Editing a nanobody against an actinomycete cupin protein

The surface this nanobody covers is made mostly of beta strands, with a few loop residues alongside, and mixes small nonpolar side chains with polar and charged ones. It belongs to a cupin domain-containing protein from Actinomycetes, and the sequence shown may be just one domain of that protein.

Target sequence: MDLGVWEMTEGGMYDTEADEVFVVLSGRATVQFLSPGGSVESVQELGPHTLMRLTAGTRTRWDVTQTLRKIYLTAPGG

Starting nanobody sequence: EVQLVESGGGLVQAGGSLRLSCAASGFEFDISVMYWYRQAPGKEREWVAAISDDGKQFYADSVKGRFTISRDNSKNTVYLQMNSLKPEDTAVYYCNVHDDVSPDRFDSYWGQGTQVTVSS

The predicted pose of the binder on its target:
């Protein structure tokens, strides 16, 4: 079980997720959850106290509007 | 150069409707996810709605069922139809796009905003 703090300043990023649980400490963002073909399937807003689970292999787009900081837990070597 | 110009704001009584427009240029509109945000006095800017390149619509819980986002790719324009307006919808409304030309480079672009005031 790996524990860490992650931070992203204003901007966007695409990612492929690992199994992760996180809580947002500060900042604001939206996350697009993408199909394998790249279509947007859902959009979730993140802000302080948001608790979220990410499933390994999920394609995402992160769009940060205020520097986002989160505490995360993930499987080691994962 | 990315430009976003919002229009359609104004003063309206509670229960009323407004339609906002955002004219966009300087980027590949057809492949971009477009967003509406709003900022009330003394509050942080908050997400309102998004529309994907293929027209899927996404909404914050506070506006679901009352607001409708749409786009017209032939006019490079995104719209926000706001119905059943409430005083708490009073805010400056902003159109937004995030640059996705490069996975390692992210820029956020905002319009100047359009004021919506809902009187009780």
């Amino acid at each position: 079980m790996d524990l860490g703090v992650w931070e992203m300043t204003e901007g966007g990023m695409y990612d492929t997720e690992a199994d992760e649980v996180f809580v947002v400490l500060s900042g604001r963002a939206t996350v697009q959850f993408l199909s394998p073909g790249g279509s947007v399937e859902s959009v979730q807003e993140l802000g302080p106290h948001t608790l979220m689970r990410l499933t390994a292999g999920t394609r995402t787009r992160w769009d940060v509007t205020q520097t986002l900081r989160k505490i995360y837990l993930t499987a080691p070597g994962g | 150069e990315v430009q976003l110009v919002e229009s359609g704001g104004g003063l309206v009584q509670a229960g009323g409707s407004l339609r906002l427009s955002c004219a966009a240029s300087g980027f590949e509109f057809d492949i971009s996810v477009m967003y509406w945000y709003r900022q009330a006095p003394g509050k942080e800017r908050e997400w309102v709605a998004a529309i994907s390149d293929d027209g899927k619509q996404f909404y914050a819980d506070s506006v679901k069922g009352r607001f409708t986002i749409s786009r017209d790719n032939s006019k490079n324009t995104v719209y926000l139809q706001m119905n059943s307006l409430k005083p708490e919808d009073t805010a400056v409304y902003y159109c937004n796009v995030h640059d996705d030309v490069s996975p390692d480079r992210f820029d956020s672009y905002w319009g100047q905003g359009t004021q919506v005031t809902v009187s009780s």

Residues are numbered sequentially along each chain, not by an antibody scheme, and CDR1 to CDR3 are the nanobody's binding loops. None of these binders has been made or tested, so every structure and outcome is a computed prediction. Each variant is built on and compared with the current lead, which at first is the starting design.

1. F58Y adds a hydroxyl to the binder's Phe58, a CDR2 residue that lies against the target stretch of Val40, Glu41, Ser42 and Val43. The variant shows greatly reduced predicted binding and is set aside. No reliable bound arrangement emerges, so there are no new contacts to read. The ring may sit too snugly to accommodate an extra polar group.

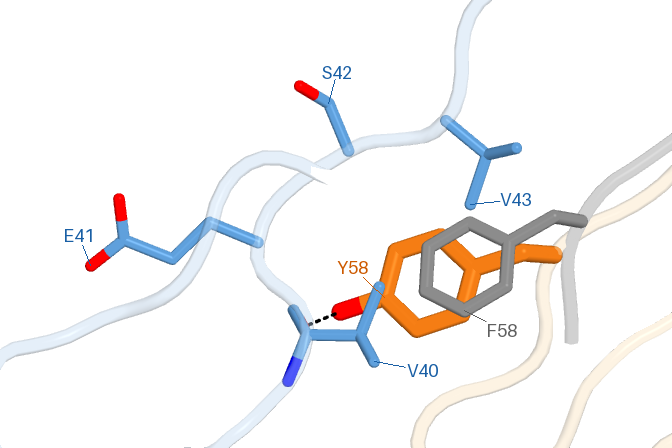
F58Y beside target Val40, Glu41, Ser42 and Val43, with the old side chain in gray, the new one in orange and target residues in blue. Each close-up shows one of several predicted models, with close polar atoms joined by dashes; the text goes by what most predictions agree on, which may be fewer bonds.

2. S108I replaces a small polar CDR3 residue that rests on the target's Glu10. If it is introduced, binding is expected to stay about the same, so the current lead stands. Ile108 lies against the target's Gly11, Asp63 and Val64 instead of Glu10, apparently trading one set of contacts for another of similar worth.

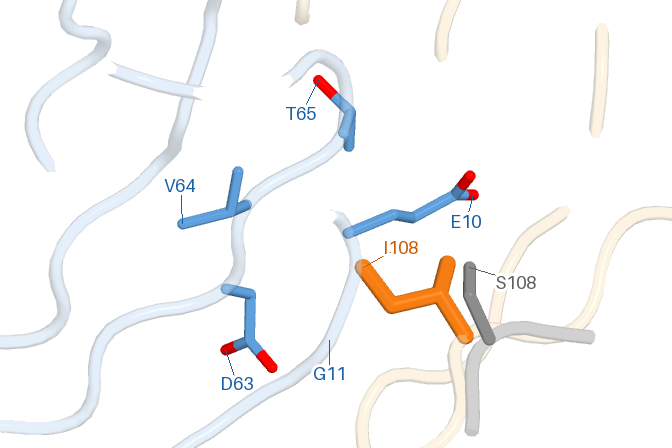
S108I with target Glu10, Gly11, Asp63, Val64 and Thr65.

3. F58M swaps the CDR2 ring lying along target Val40 to Val43 for a flexible chain. With this edit, the modelled complex seems far more loosely bound, and Phe58 stays. The variant has no dependable placement on the target. Methionine is hydrophobic too, but probably cannot supply the flat, rigid face of a ring.

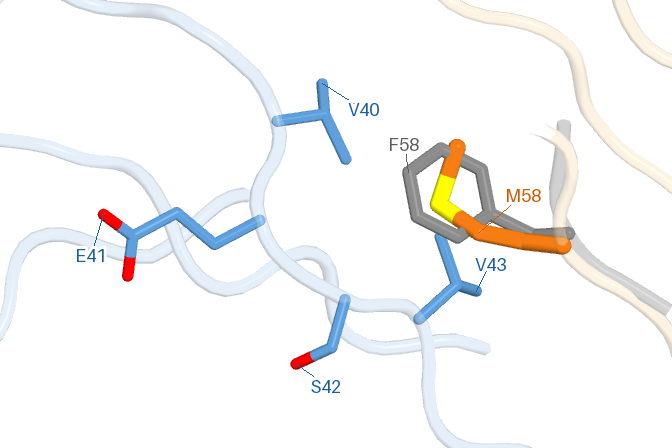
F58M with target Val40, Glu41, Ser42 and Val43.

4. F106W enlarges the CDR3 ring that covers the target's Gly11 and Gly12. This variant shows improved predicted binding and becomes the current lead. Trp106 still covers both glycines, reaches the target's Glu10 and hydrogen-bonds to its Asp63, while the binder's Asp100 gains a salt bridge to target Arg61. Glycines leave the backbone exposed, which likely suits a broad ring, and tryptophan also brings an NH that can donate a hydrogen bond.

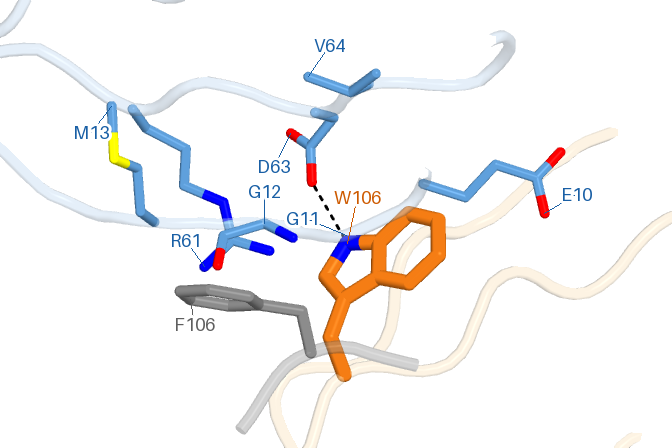
F106W with target Glu10, Gly11, Gly12, Arg61 and Asp63.

5. K56Y puts an aromatic ring in place of a CDR2 lysine that hydrogen-bonds to the backbone of target Val40. If it is made, binding is predicted to weaken sharply, so Lys56 is kept. The variant finds no convincing position on the target. A stiff tyrosine may be unable to reach that loop backbone as a long, flexible lysine does.

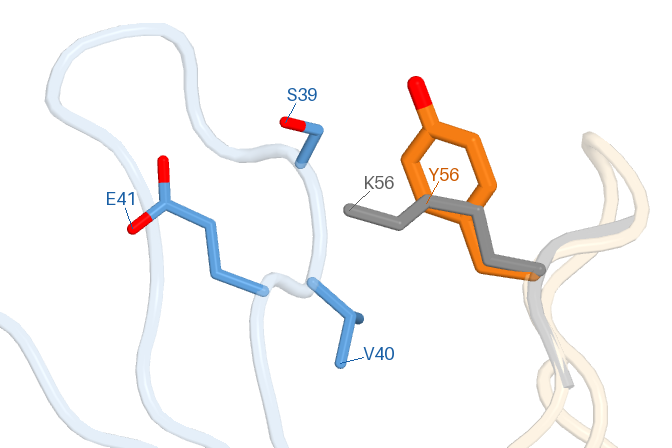
K56Y laid onto the earlier design's pose, near target Ser39, Val40 and Glu41.

6. W106R puts a positive charge where the binder's tryptophan covers target Glu10, Gly11 and Gly12 and hydrogen-bonds to Asp63. With arginine here, the computed complex seems much more loosely bound, and Trp106 remains. How the variant would sit is uncertain. The nearby acids might look like partners for arginine, but the results with phenylalanine and tryptophan suggest that aromatic coverage matters more.

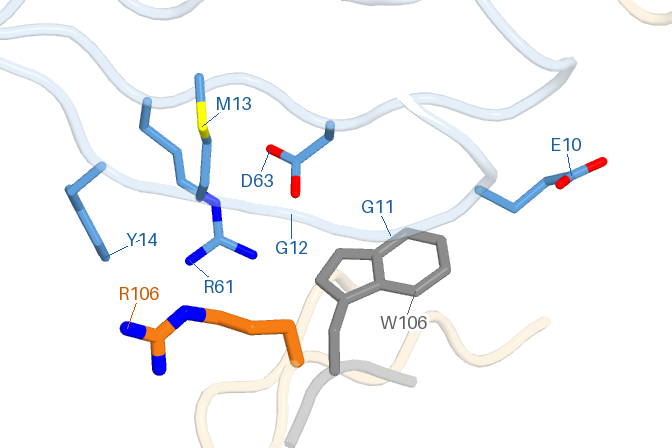
W106R with target Glu10, Gly11, Gly12, Arg61 and Asp63.

7. F58L places a branched aliphatic side chain where the binder's ring meets target Val40 to Val43. The variant shows a steep fall in predicted binding and is dropped. It settles into no trustworthy bound structure. Leucine is shorter than phenylalanine and is not flat, so it may cover too little of this stretch.

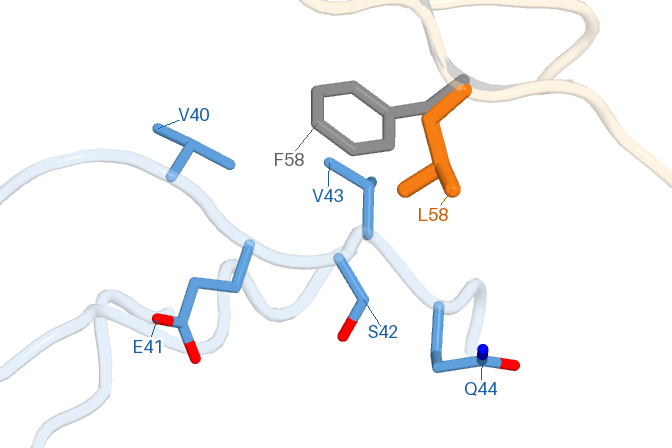
F58L laid onto the earlier design's pose, near target Val40 to Gln44.

8. V33I adds a single carbon to a CDR1 residue that only grazes the target's Gln32 and Val40 in the current lead. If it is introduced, binding is expected to become far weaker, so Val33 stays. No well-defined complex is obtained, and such light original contacts do not explain so large an effect. There may simply be little spare room here.

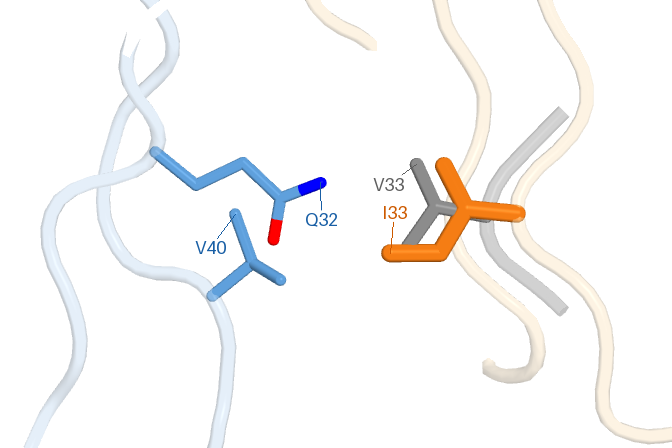
V33I with target Gln32 and Val40.

9. Y35F removes the hydroxyl from a CDR1 tyrosine that rests on target Thr30 and hydrogen-bonds to Gln32. With this edit, the modelled complex seems more loosely bound, and the current lead is unchanged. Phe35 merely brushes those residues and cannot form the hydrogen bond. The hydroxyl probably anchors the ring on this polar patch.

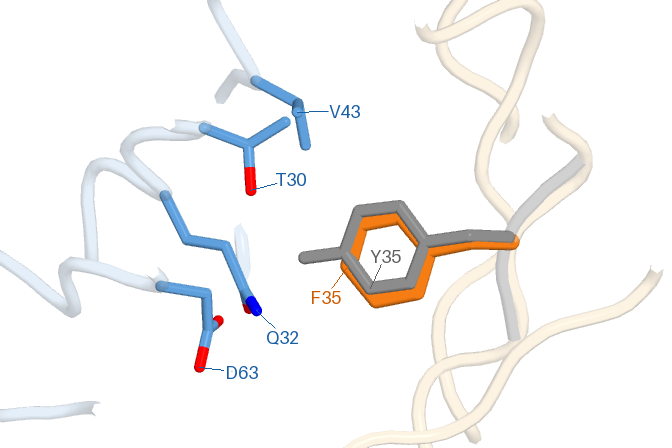
Y35F with target Thr30, Gln32, Val43 and Asp63.

10. D100G strips the side chain from the CDR3 aspartate that lies against target Arg61 and forms a salt bridge with it. The variant shows reduced predicted binding and is not carried forward. Gly100 makes no consistent contact with the target. Losing the charge pair is a likely cause, although glycine may also make the loop floppier.

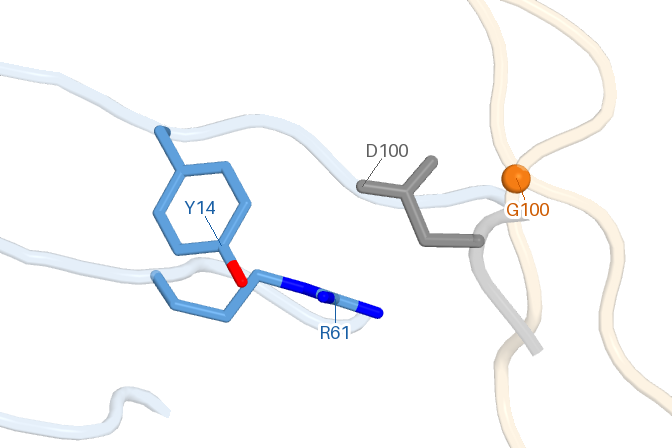
D100G with target Tyr14 and Arg61.

11. F58K brings a charged chain to the CDR2 site facing target Val40, Glu41, Ser42 and Val43. If it is made, binding is predicted to weaken greatly, so Phe58 is retained. The variant cannot be placed with any certainty. Any attraction to Glu41 presumably fails to make up for losing a ring beside the valines.

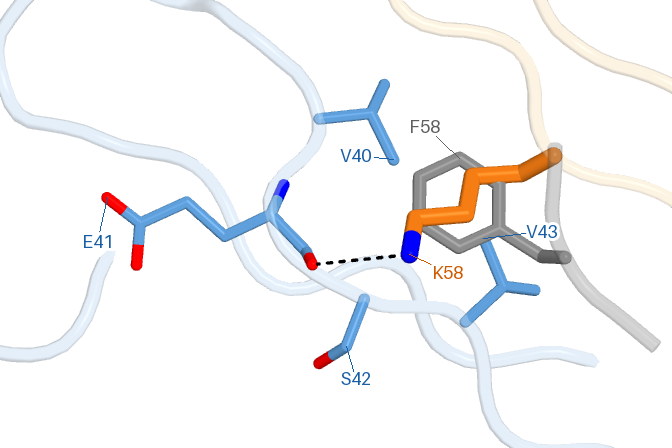
F58K with target Val40, Glu41, Ser42 and Val43.

12. F58I substitutes a beta-branched hydrophobic residue for the binder ring along target Val40 to Val43. With isoleucine, the computed complex seems far more loosely bound, and the edit is discarded. Again no reliable arrangement appears. Together with the other edits here, this suggests that the site needs phenylalanine's particular shape, and that being hydrophobic or aromatic is not enough.

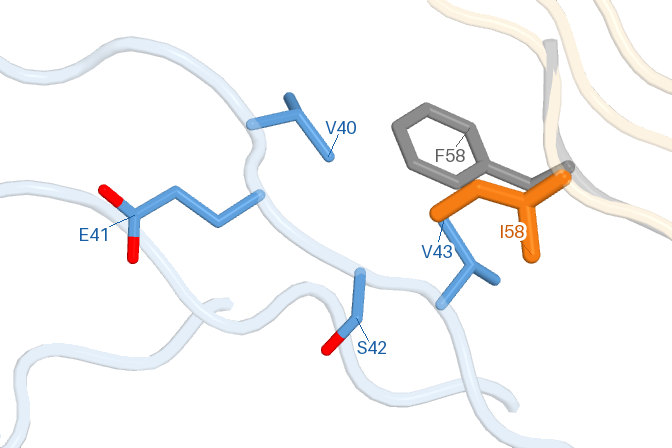
F58I laid onto the earlier design's pose, near target Val40 to Val43.

13. H98F replaces a CDR3 histidine that rests on target Asp63 with a larger, nonpolar ring. This variant shows improved predicted binding and becomes the current lead. Phe98 lies against the target's Gly11, Asp63, Val64 and Thr65, and makes a backbone hydrogen bond with Arg61. The binder's Val33 now packs against target Gln32, and its Tyr35 gains hydrogen bonds to Thr30 and Asp63. In exchange, binder Asp100 loses its salt bridge and Trp106 leaves target Glu10 and Gly11. Fuller packing around the new ring seems to outweigh these losses.

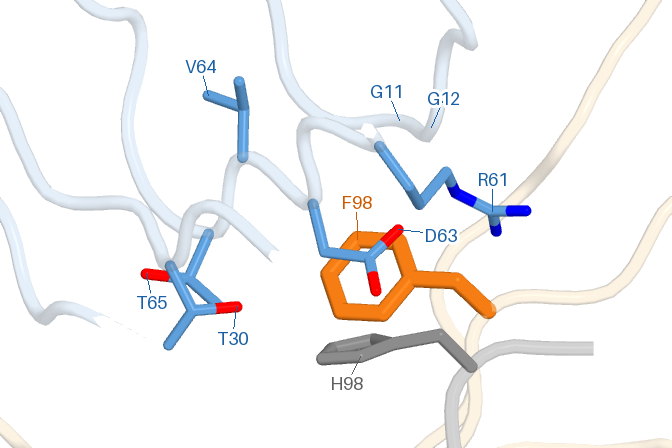
H98F with target Gly11, Arg61, Asp63, Val64 and Thr65.

14. F98Y adds a hydroxyl to the binder ring that contacts target Gly11, Arg61, Asp63, Val64 and Thr65. If it is introduced, binding is expected to stay about the same, so Phe98 is kept. Tyr98 packs only against Asp63 and Thr65, and the contacts just gained by binder Val33 and Tyr35 disappear. However, the binder's Asp100 recovers its salt bridge to Arg61 and its Trp106 returns to Glu10. The two sets of interactions appear roughly equivalent.

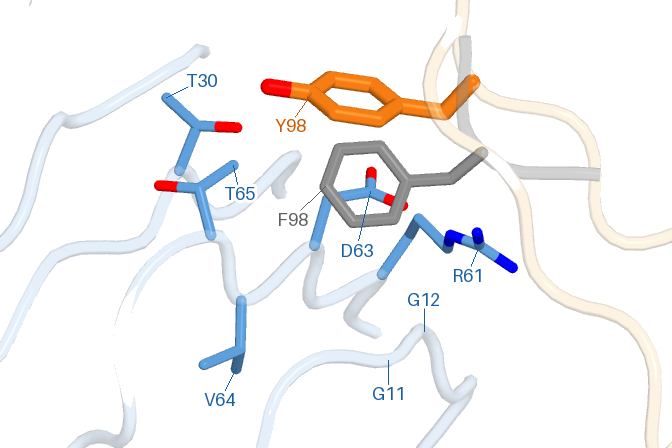
F98Y with target Gly11, Arg61, Asp63, Val64 and Thr65.

15. F98L exchanges the same CDR3 ring, seated on target Gly11 and Asp63 to Thr65, for an aliphatic side chain. With leucine, the modelled complex seems much more loosely bound, and the current lead holds. No credible bound structure results. Histidine, phenylalanine and tyrosine all support a complex here, so a flat ring is probably what this site requires.

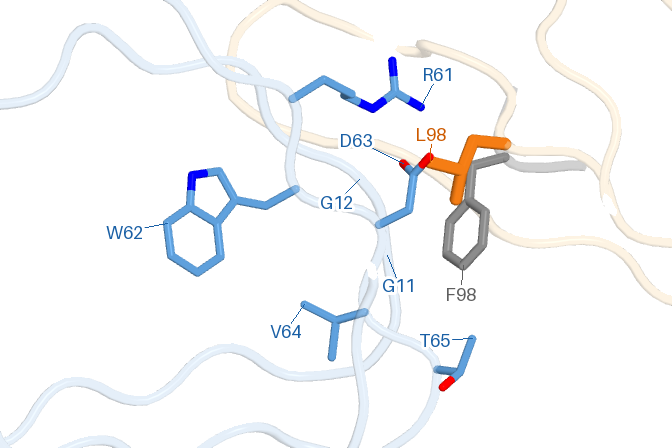
F98L laid onto the earlier design's pose, near target Gly11 and Arg61 to Thr65.

16. D99A removes the charge from a CDR3 residue that has no lasting contact with the target. The variant shows improved predicted binding and becomes the current lead. Ala99 has no lasting contact either, so the interface does not explain the gain. An indirect effect on loop shape or overall charge is possible.

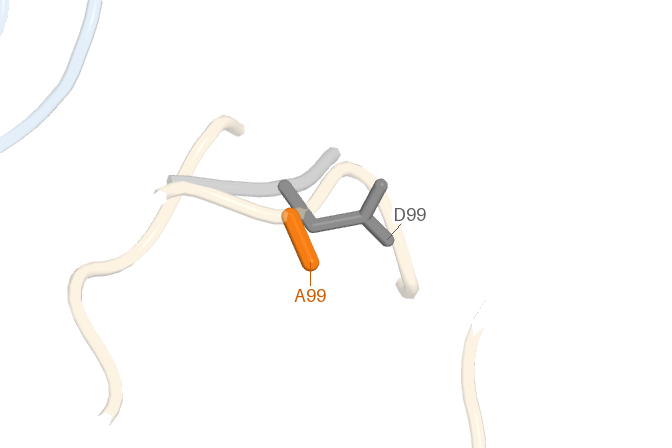
D99A, with no target residue close enough to be drawn.

17. A50I enlarges a CDR2 alanine that lightly touches target Val43. If it is made, binding is predicted to weaken, so Ala50 stays. Ile50 packs against the target's Gln32 and Val43, but the binder's framework residue Trp47 loses its backbone hydrogen bond to target Glu45. The added bulk may push the surfaces apart there, costing more than the new packing gains.

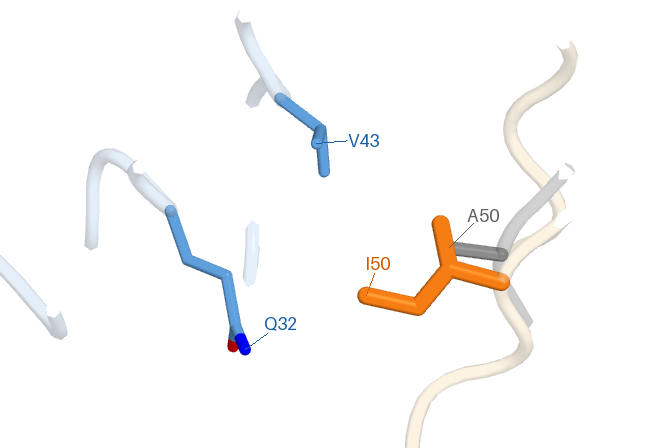
A50I with target Gln32 and Val43.

The best design overall carries F106W, H98F and D99A. It is predicted to bind far better than the starting nanobody, and its interface is modelled with confidence.

Final nanobody sequence: EVQLVESGGGLVQAGGSLRLSCAASGFEFDISVMYWYRQAPGKEREWVAAISDDGKQFYADSVKGRFTISRDNSKNTVYLQMNSLKPEDTAVYYCNVFADVSPDRWDSYWGQGTQVTVSS

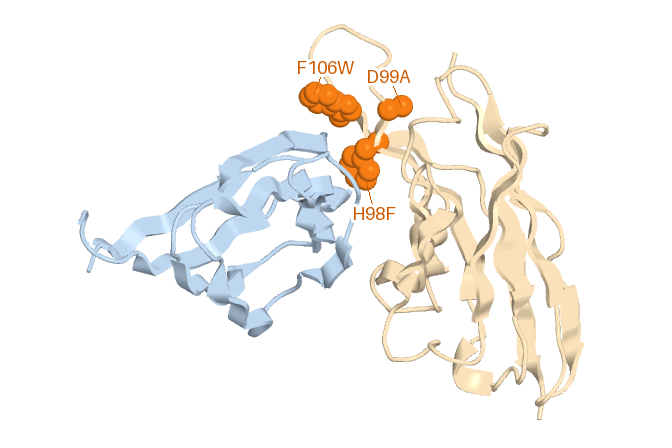
The whole final complex, with the target in pale blue, the binder in pale orange and the side chains that differ from the start as orange spheres.

For this target, the predictions favor flat rings laid over strands and exposed backbone. Binder position 58 calls for phenylalanine along target Val40 to Val43, and position 98 for phenylalanine or tyrosine over Asp63 and Thr65. Position 106 does best with tryptophan, which in the final model lies against target Gly12, Tyr14 and Arg61 and shares a backbone hydrogen bond with Gly12.

The models also favor keeping the binder's polar anchors: Tyr35 for target Thr30, Gln32 and Asp63, and Lys56 for the Val40 backbone. Aspartate is preferred to glycine at binder position 100, though that comparison was made with a salt bridge the final design lacks. Alanine is preferred to aspartate at 99, and 108 accepts serine or isoleucine. The framework contributes through residues left unedited, with Glu44 pairing with target Arg28, Trp47 lying on Thr30, Val43 and Glu45, and Tyr37 and Trp110 meeting Thr65.

The predictions argue against extra bulk at binder positions 33 and 50, against a hydroxyl on the ring at 58, and against replacing the rings at 58, 98 or 106 with open chains, whether hydrophobic or charged.